Mutating an antibody Fv against archaeal ribonuclease P protein component 2

Target sequence: MKPMLPTLKEKKRYIVFEIISDEKISSILAKKTISDDCLKFLGELGVSRSGLMIISDQFKDNIGIVKANNKYVDEVKTALSLIKKIDNKKVIVNTIGVSGTLKKAKIKFIEKMEAK

Starting antibody: VH: EVQLQQSGPELVQPGASVKISCKTSGYRANRYRMHWVKQSHGKSLEWIGGISPRTDETSYKQSFKDKATLTVDKSSSTAYMELNSLTSEDSAVYYCATSSLSYWGQGTLVTVSA VL: DILLTQSPAILSVSPGERVSFSCRASQSVRYNLHWFQQRINGSPRLLIEYALERASGIPSRFSGSGSGTDFTLTINSVESEDIADYYCQQDYTTVHTFGSGTKLEIK

In silico complex, binder last:
């Protein structure tokens, strides 16, 4: 495989989101709904171009992380915000923050979970 | 860690009312719906209803709609269930539970004397 | 209301045996089926959430399977501390329901 030139390398962003709901949502159901709804909202091409990937092992207490190309962050945030229900439960999906590394995203996630 | 501490046992007369408290402590514990569950001696668990601490929205099993009233005091992180017009059939252990029933209180025994 | 039917009412097994608990819903609850253990004089304890996911701190001998209307809780090697009542519960609809329970006995 040819090494990728630096100017062609896609930069990744980590989008931290929260599912606002009266109930704790399973990681399996959240992942499935996000995948399905983002495909509906962005289309096959949009999902492919964004490189959208749910970081499923980081989903806990309705807070999770998705990875996407930096050029498509706003589109992915919009797609997430359009999710209105998960498993027959009304939800609001809100973006907490965006970072350039998973480590920074986890720090923001951890800080959010420290509620006192 | 999340803890739910319920008020102590109640011995009450028929026709009276009782108000059970459920105080929540711990990380992120009071953001999810508080549920209340009845268990008569030697019998199964029965969902009574739930209340959102965010919106105060309540939902009840139909059979409890006129029996139980759920409230929440956000400033003290305490949920309440009031049972009215008590009869011997209301004698049971009552539980509160939250975070999709991941955390349960210790139970409150209500005994309605004859 | 969604009816949850648990069978059998009583399971009696020897230590080390594999046991399975059945829960059937009157209509699909997708994955919104949860399993609880209740020991004598204890509060219910969440074992399996969303049909498949073992709750924090639950030993690996416990597992869940199924979706829709048919669900199974399995203990692959029963221990004496597993003597308890086991309940399924659904939260797919606004009105939640519990099954009638299955009592596990050790012979």
């Amino acid at each position: 495989m040819k090494p990728m030139l630096p100017t062609l390398k896609e930069k990744k962003r980590y989008i931290v989101f929260e599912i606002i709901s009266d109930e704790k949502i399973s990681s399996i159901l959240a992942k499935k709904t996000i995948s399905d709804d983002c495909l509906k909202f962005l289309g096959e091409l949009g999902v492919s171009r964004s490189g959208l990937m749910i970081i499923s092992d980081q989903f806990k207490d309705n807070i999770g992380i998705v990875k996407a190309n930096n050029k498509y962050v706003d589109e992915v945030k919009t797609a997430l915000s359009l999710i209105k229900k998960i498993d027959n439960k009304k939800v609001i999906v809100n973006t907490i923050g965006v970072s350039g590394t998973l480590k920074k995203a986890k720090i923001k996630f951890i800080e959010k979970m420290e509620a006192k | 860690e999340v803890q739910l501490q319920q008020s102590g046992p109640e011995l009450v007369q028929p026709g009276a009312s009782v108000k059970i408290s459920c105080k929540t402590s711990g990380y992120r514990a009071n953001r999810y719906r508080m549920h209340w569950v009845k268990q008569s001696h030697g019998k199964s668990l029965e969902w009574i209803g739930g209340i959102s601490p965010r919106t105060d929205e309540t939902s009840y099993k139909q059979s409890f709609k006129d029996k139980a009233t759920l409230t929440v005091d956000k400033s003290s992180s305490t949920a309440y269930m009031e049972l009215n017009s008590l009869t011997s059939e209301d004698s049971a252990v009552y539980y509160c539970a939250t975070s999709s029933l991941s955390y349960w209180g210790q139970g409150t025994l209500v005994t309605v004397s004859a | 209301d969604i009816l949850l039917t648990q069978s059998p009412a009583i399971l009696s097994v020897s230590p080390g045996e594999r046991v399975s608990f059945s829960c059937r819903a009157s209509q699909s609850v997708r994955y919104n089926l949860h399993w609880f253990q209740q020991r004598i004089n204890g509060s219910p304890r969440l074992l399996i959430e969303y049909a498949l996911e073992r709750a924090s701190g639950i030993p690996s001998r416990f597992s869940g399977s199924g979706s829709g209307t048919d669900f199974t809780l399995t203990i692959n090697s029963v221990e004496s501390e597993d003597i308890a009542d086991y309940y399924c519960q659904q939260d797919y609809t606004t009105v939640h329901t519990f099954g009638s329970g299955t009592k596990l006995e050790i012979k």

The site on ribonuclease P protein component 2 centred on a loop from Ser21 to Ser26, where acidic Asp22 and Glu23 preceded basic Lys24. Other loops supplied Lys60 to Asn62 and Asp87 to Lys89, helices supplied Ile28, Leu29, Met113 and Glu114, and strands supplied Glu18, Ile20 and Ile63.

Antibody residues carry the label VH (heavy chain) or VL (light chain), and unlabelled residues belong to the target. Numbering runs sequentially along each chain. All structures and binding effects were predicted by computation, and none was measured. Each trial mutated the baseline, meaning the best design up to that point, and was compared with it.

Trial 1. With VH p.Tyr32Lys in CDR-H1, computed binding went down sharply. The tyrosine had rested against Asp22, Glu23, Lys24 and Asn62 and hydrogen-bonded to the Asp61 backbone. The mutant could not be placed reliably, so its contacts were unknown. Despite the nearby acids, a flexible, charged chain was probably a poor substitute for a broad ring.

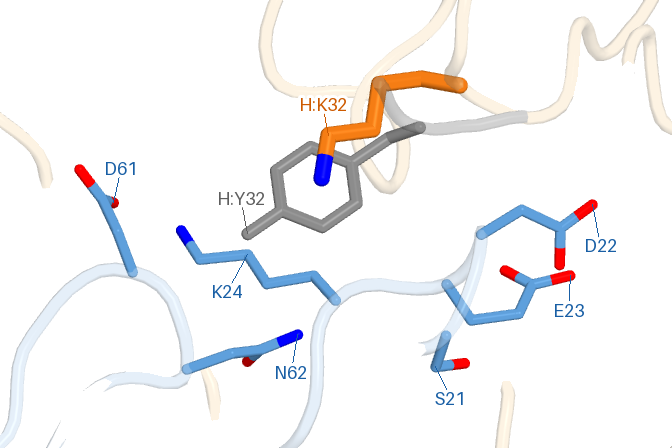
VH p.Tyr32Lys near target Ser21 to Lys24, Asp61 and Asn62, with the old side chain gray, the new one orange and target residues blue. In every panel, a dashed line is a polar contact in that particular model; some don't hold up in repeat predictions, and the text doesn't count them.

Trial 2. VH p.Tyr32Phe and VH p.Arg33Lys together made the modelled interaction stronger and entered the baseline. Phenylalanine lacked the hydrogen bond to Asp61 but lay against Glu23, Lys24, Asp61 and Asn62. Lysine kept the backbone hydrogen bond and packing with Asp22, while losing arginine's salt bridges to Asp22 and Glu23. Elsewhere, VH Arg28 gained a salt bridge to Glu114. These mixed changes did not clearly explain the gain, and neither mutation could be credited alone.

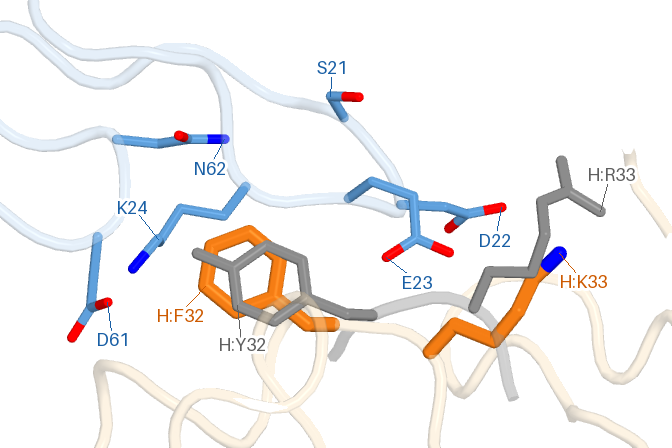
VH p.Tyr32Phe and p.Arg33Lys beside target Ser21 to Lys24, Asp61 and Asn62.

Trial 3. Combining VH p.Phe32Tyr with VL p.Glu53Arg left the modelled interaction much weaker. Tyrosine restored hydrogen bonding to Asp61. In CDR-L2, however, arginine exchanged glutamate's hydrogen bonds to Ser26 and the Ser27 backbone, and its packing with Ser26 and Ile28, for a salt bridge to Asp87. The pose shifted. Losing the glutamate's contacts plausibly contributed, though the two effects were not separated.

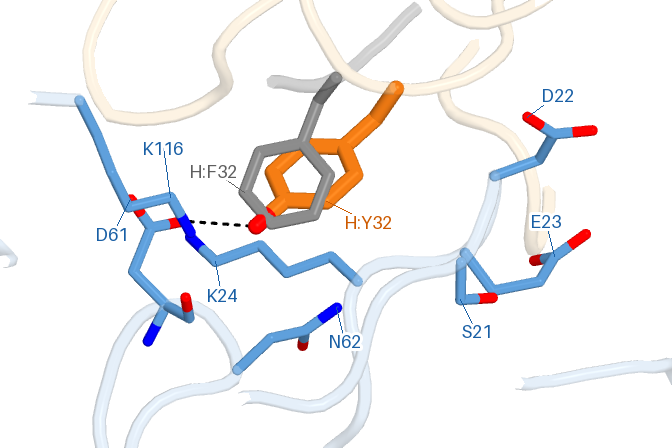
VH p.Phe32Tyr with target Ser21 to Lys24, Asp61, Asn62 and Lys116.

Trial 4. Computed binding went down with VH p.Arg54Trp in CDR-H2. Arginine had only grazed Ile20, Ser21 and Asp22, whereas tryptophan sat against Asp22, so added contact did not mean a better design. A positive charge may have suited this acidic neighbour better, as the starting design's salt bridge between VH Arg54 and Asp22 suggested.

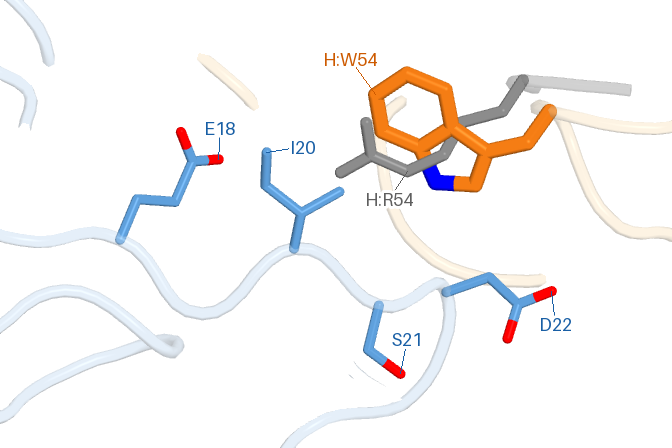
VH p.Arg54Trp near target Glu18, Ile20, Ser21 and Asp22.

Trial 5. VL p.Glu53Asn weakened the modelled interaction. Asparagine still touched Ile28, but the hydrogen bonds to Ser26 and the Ser27 backbone disappeared and the pose moved. Glutamate's longer reach and carboxylate probably suited the start of this helix, where exposed backbone NH groups tend to welcome an acceptor.

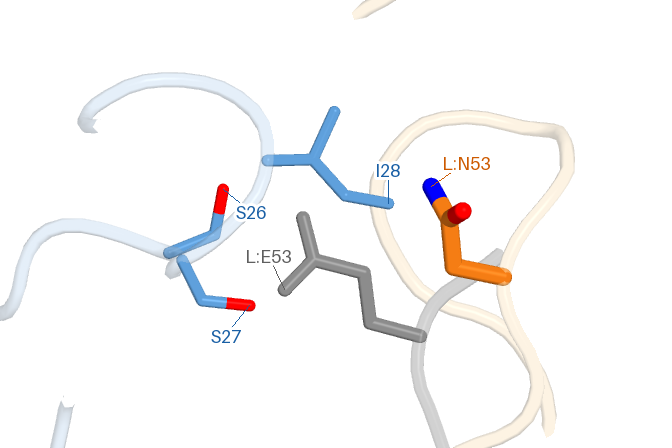
VL p.Glu53Asn beside target Ser26, Ser27 and Ile28.

Trial 6. When VH p.Arg54Trp was paired with VL p.Tyr50Met, computed binding went down. Tryptophan replaced arginine's faint contacts with packing against Ile20 and Ser21. Methionine merely brushed Ser26, where tyrosine had covered Ile25 and Ser26 and hydrogen-bonded to the Lys24 backbone. Since the tryptophan was unfavorable alone, methionine's own cost remained uncertain.

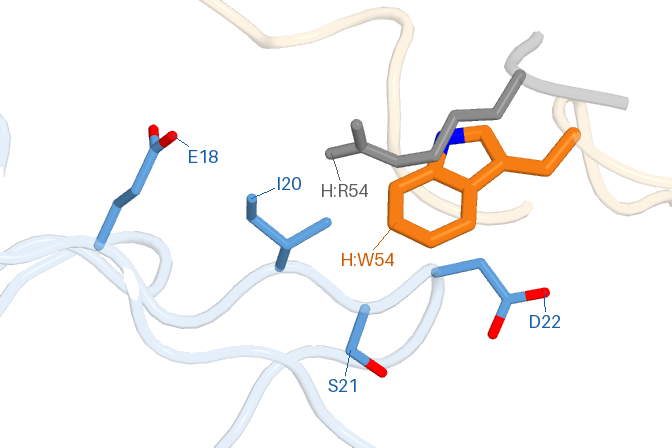
VH p.Arg54Trp with target Glu18 and Ile20 to Asp22.

Trial 7. A large drop in computed binding followed VH p.Phe32Ile with VH p.Ser52Thr. The baseline had a ring between the target's Glu23 and Asp61 loops and a hydrogen bond from VH Ser52 to Asp22; the mutant gave no trustworthy binding geometry. Both replacements branch close to the backbone and may have fitted poorly, but either could have been responsible.

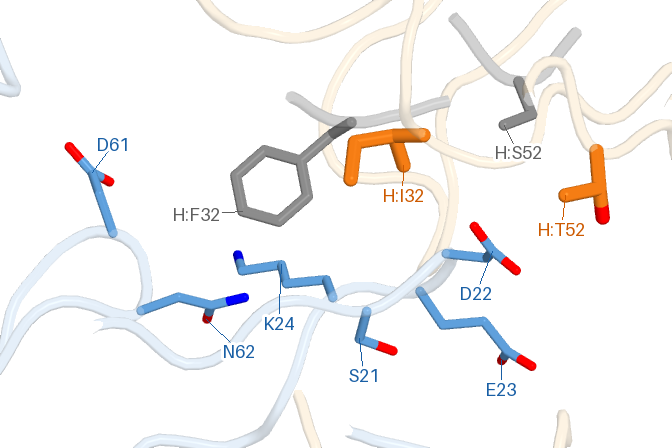
VH p.Phe32Ile and p.Ser52Thr near target Ser21 to Lys24, Asp61 and Asn62.

Trial 8. The modelled interaction became far weaker with VH p.Phe32Leu and VL p.Glu53His. Leucine reached Glu23 and Lys24 but no longer Asp61 or Asn62. Histidine retained only the Ile28 contact, losing glutamate's hydrogen bonds, and the antibody shifted. Both losses probably mattered, with leucine apparently unable to span the two loops.

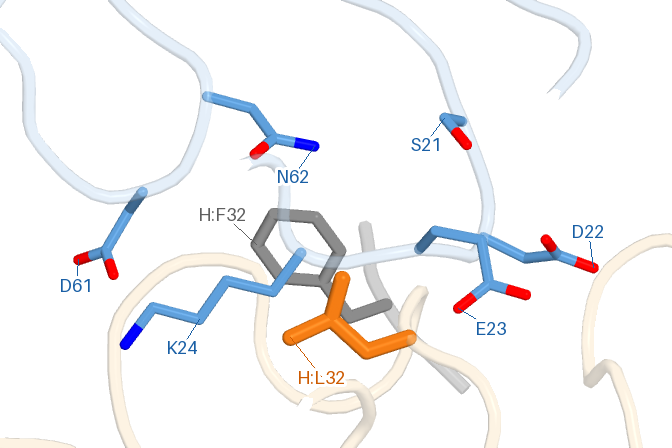
VH p.Phe32Leu beside target Ser21 to Lys24, Asp61 and Asn62.

Trial 9. VH p.Phe32Lys sent computed binding steeply down. Phenylalanine had contacted Glu23, Lys24, Asp61 and Asn62, while the lysine variant could not be positioned with confidence. Lysine had now fared badly against both tyrosine and phenylalanine, supporting the inference that ring packing mattered more here than a charge complementary to the acids.

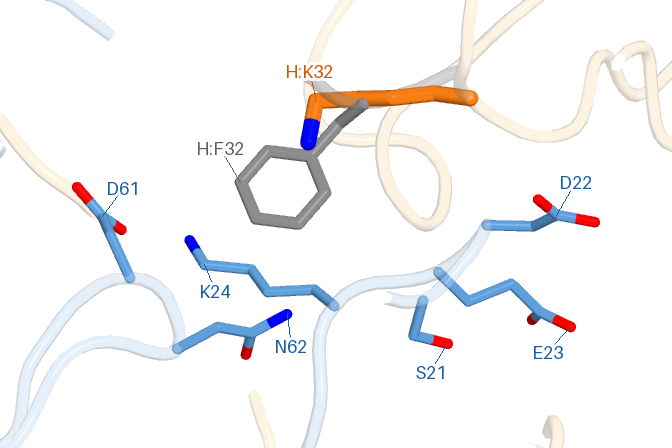
VH p.Phe32Lys near target Ser21 to Lys24, Asp61 and Asn62.

Trial 10. Computed binding stayed about level with VH p.Ser99Arg in CDR-H3, and the mutation was not kept. Serine had scarcely met Lys24 and Asp61; arginine lay along Lys24 and formed a salt bridge to Asp61. The cost of stripping water from charged groups, or of approaching positive Lys24, may have offset that gain.

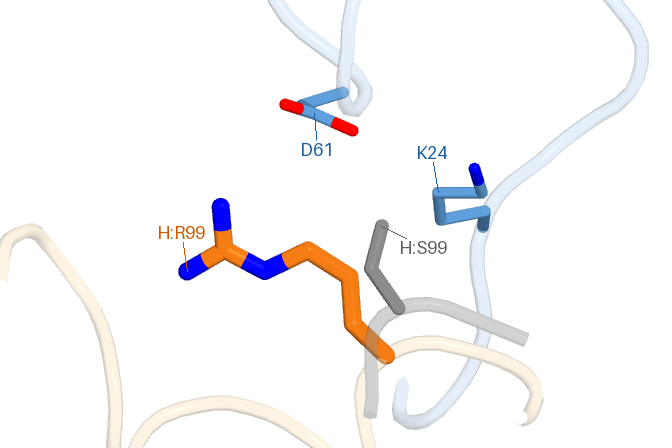
VH p.Ser99Arg with target Lys24 and Asp61.

Trial 11. Together, VH p.Arg28Asp and VH p.Phe32Met greatly weakened the modelled interaction. The arginine had formed a salt bridge with Glu114 and a hydrogen bond to the Lys60 backbone, and the phenylalanine had linked two target loops. No dependable placement emerged for the mutant. Reversing a charge near Asp61 and Glu114 and removing the ring were both plausible causes.

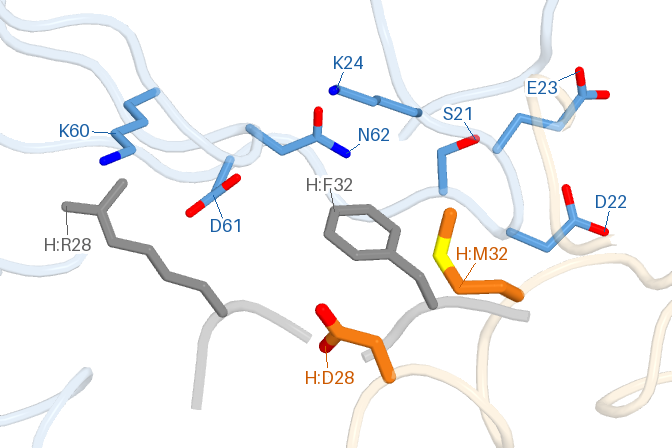
VH p.Phe32Met and p.Arg28Asp among target Ser21 to Lys24 and Lys60 to Asn62.

Trial 12. With VL p.Asp91Ser in CDR-L3, computed binding went up, and the mutation joined the baseline. Aspartate had made no lasting target contact, and serine only skimmed Lys89, so direct contacts explained little. The benefit may have been indirect: VL Asn32 gained a hydrogen bond to Lys89, and VH Ser100 gained packing against Lys24.

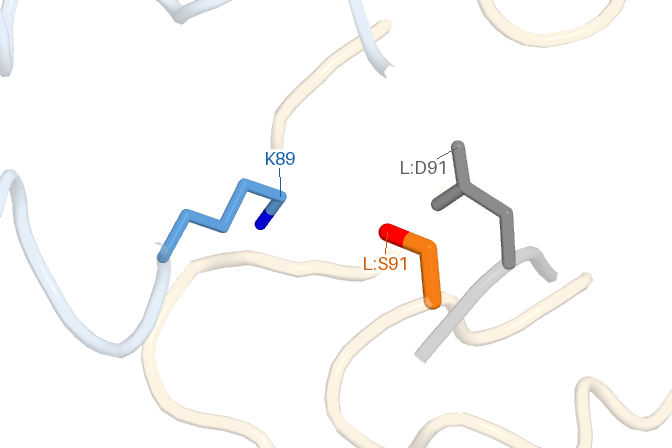
VL p.Asp91Ser beside target Lys89.

Trial 13. VL p.Tyr31Ile in CDR-L1 left the modelled interaction essentially unchanged, so tyrosine stayed. Isoleucine made fuller contact with Leu29, which tyrosine had hardly reached, but VL Glu53 lost a hydrogen bond to the Ile28 backbone. The hydrophobic gain may have been too small to count, or balanced by that loss.

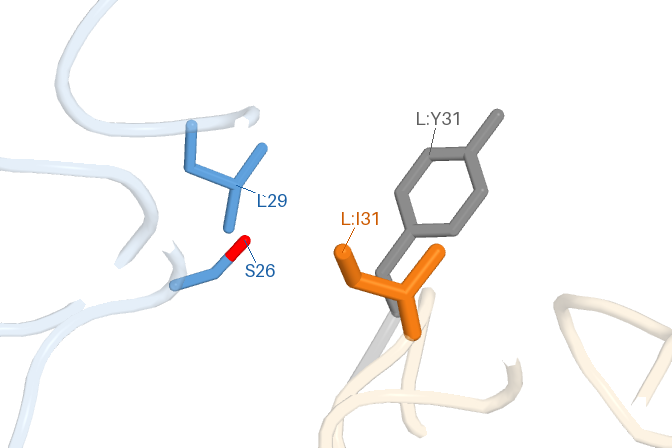
VL p.Tyr31Ile near target Ser26 and Leu29.

Trial 14. VH p.Ser100Thr in CDR-H3 made no appreciable difference to computed binding and was not adopted. Threonine preserved the hydrogen bond to the Lys24 backbone but lost serine's hydrogen bond to Glu23 and its packing against Lys24. Those lost contacts were apparently dispensable with a small, neutral hydroxyl side chain still in place.

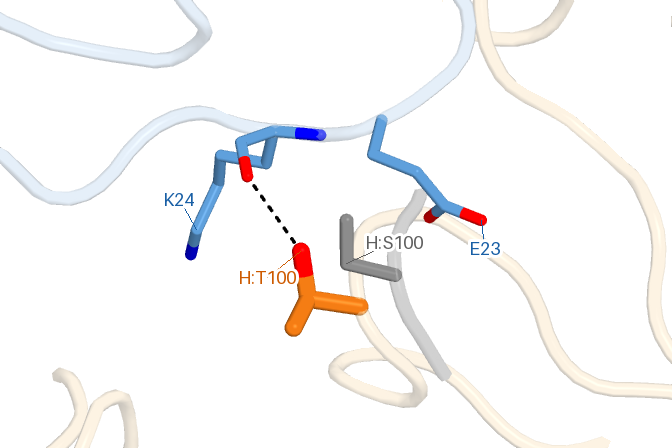
VH p.Ser100Thr with target Glu23 and Lys24.

Trial 15. Computed binding went far down for VH p.Phe32Leu plus VL p.Tyr92Ser. Leucine touched only Glu23, whereas phenylalanine had also reached Asp22, Lys24, Asp61 and Asn62. In CDR-L3, serine lost tyrosine's packing and backbone hydrogen bond with Asn88. Removing two rings shrank the interface in two places, leaving each mutation's share unresolved.

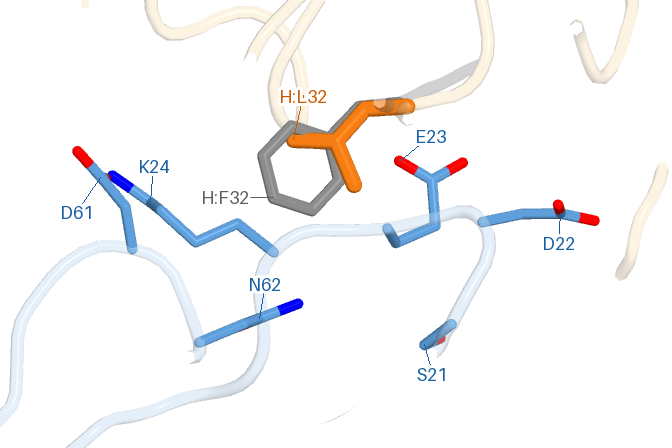
VH p.Phe32Leu near target Ser21 to Lys24, Asp61 and Asn62.

Trial 16. The modelled interaction grew stronger with VH p.Ser99Ala and VL p.Asn32Tyr, and both were carried forward. Alanine settled against Lys24, which serine had only brushed. In CDR-L1, tyrosine kept a hydrogen bond to Asp87 and replaced asparagine's hydrogen bond to Lys89 with packing. VH Tyr103 and VL Tyr31 also gained hydrogen bonds, to Asp61 and Asp87 respectively. Lysine's hydrocarbon stem offers a surface for methyl groups and rings, which may explain the gain, although neither mutation was tested alone.

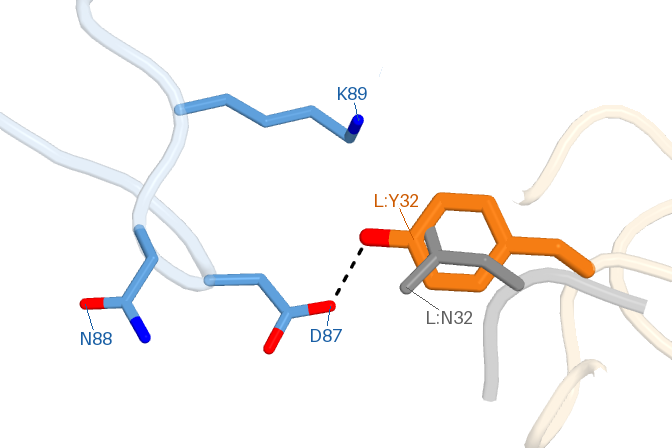
VL p.Asn32Tyr beside target Asp87, Asn88 and Lys89.

Trial 17. VH p.Arg28Glu with VH p.Ala99Phe produced a much weaker modelled interaction. Arginine had rested on Ile63; glutamate instead touched Lys116 and came close to the like-charged Glu18. The new phenylalanine contacted Lys24 and Asp61, while VH Phe32 lost both. Charge repulsion and competition between the rings were possible causes that this pair could not distinguish.

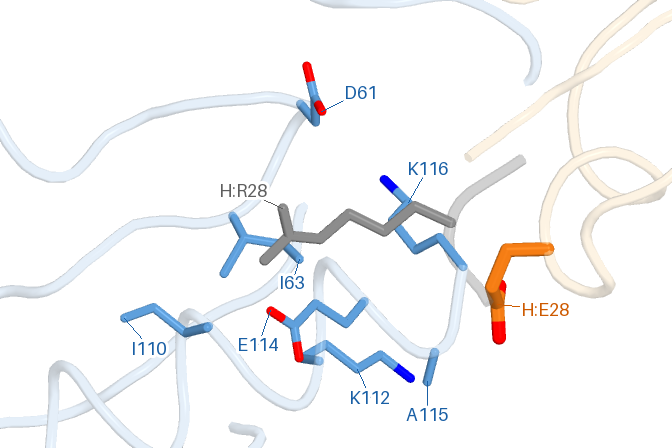
VH p.Arg28Glu with target Asp61, Ile63, Ile110, Lys112 and Glu114 to Lys116.

Trial 18. Computed binding went down with VH p.Ser100Asp. Aspartate kept the contacts with Lys24 but lost the hydrogen bond to Glu23, as did VH His35. Threonine at VH position 100 had given up its Glu23 bond without a clear penalty, so the likelier problem was a negative charge beside Glu23.

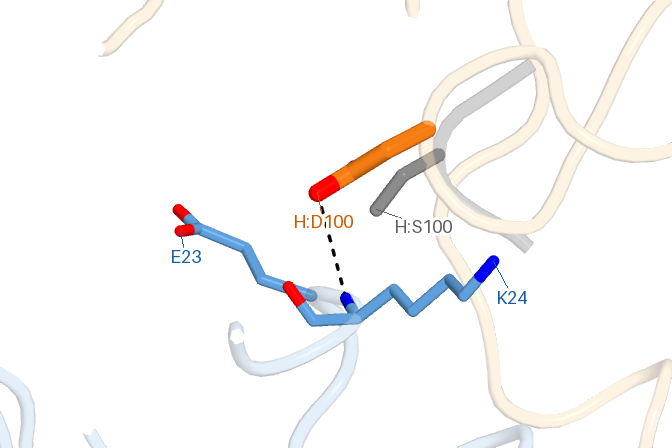
VH p.Ser100Asp near target Glu23 and Lys24.

The best design overall was the baseline set in trial 16, carrying VH p.Tyr32Phe, p.Arg33Lys and p.Ser99Ala with VL p.Asn32Tyr and p.Asp91Ser. Its computed binding was far above that of the starting antibody, and its interface was predicted with confidence.

Final antibody: VH: EVQLQQSGPELVQPGASVKISCKTSGYRANRFKMHWVKQSHGKSLEWIGGISPRTDETSYKQSFKDKATLTVDKSSSTAYMELNSLTSEDSAVYYCATASLSYWGQGTLVTVSA VL: DILLTQSPAILSVSPGERVSFSCRASQSVRYYLHWFQQRINGSPRLLIEYALERASGIPSRFSGSGSGTDFTLTINSVESEDIADYYCQQSYTTVHTFGSGTKLEIK

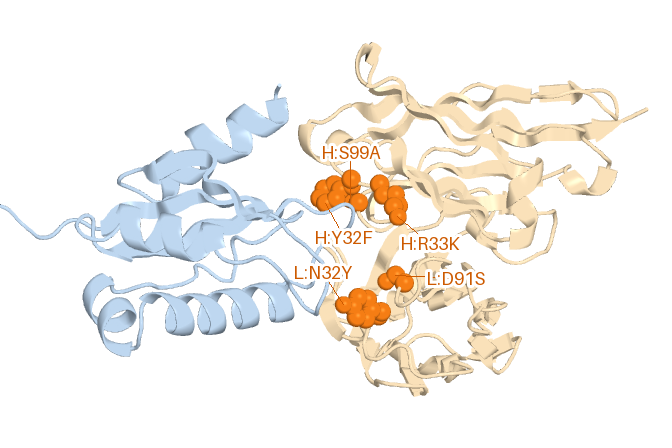
The whole final complex, with the target pale blue, the antibody pale orange and side chains differing from the start as orange spheres.

For this target, the predictions favored an aromatic ring at VH position 32, spanning Glu23 and Lys24 on one loop and Asp61 and Asn62 on another. Lysine there was strongly disfavored, and isoleucine, leucine and methionine appeared only in much poorer double mutants. Around acidic Asp22 and Glu23, the favored design offered hydrogen bonds from VH Lys33's backbone, VH His35, VH Ser52 and VH Ser100, plus the positive charge of VH Arg54. Serine or threonine suited VH position 100, while alanine at VH position 99 accompanied a gain and arginine there added nothing.

On the light chain, the predictions favored VL Glu53 against Ser26 to Ile28 and a small, neutral serine at VL position 91. The best model also had VL Glu49 paired with Lys24, VL Tyr50 along Lys24 to Ser26, and VL Tyr32 between Asp87 and Lys89. They argued against tryptophan at VH position 54, aspartate at VH position 100, replacing VL Glu53 and, on evidence from paired mutations only, acids at VH position 28. Overall, they favored rings and small hydrogen-bonding groups fitted to the target's charged loops, and an extra salt bridge or hydrophobic contact was not enough by itself.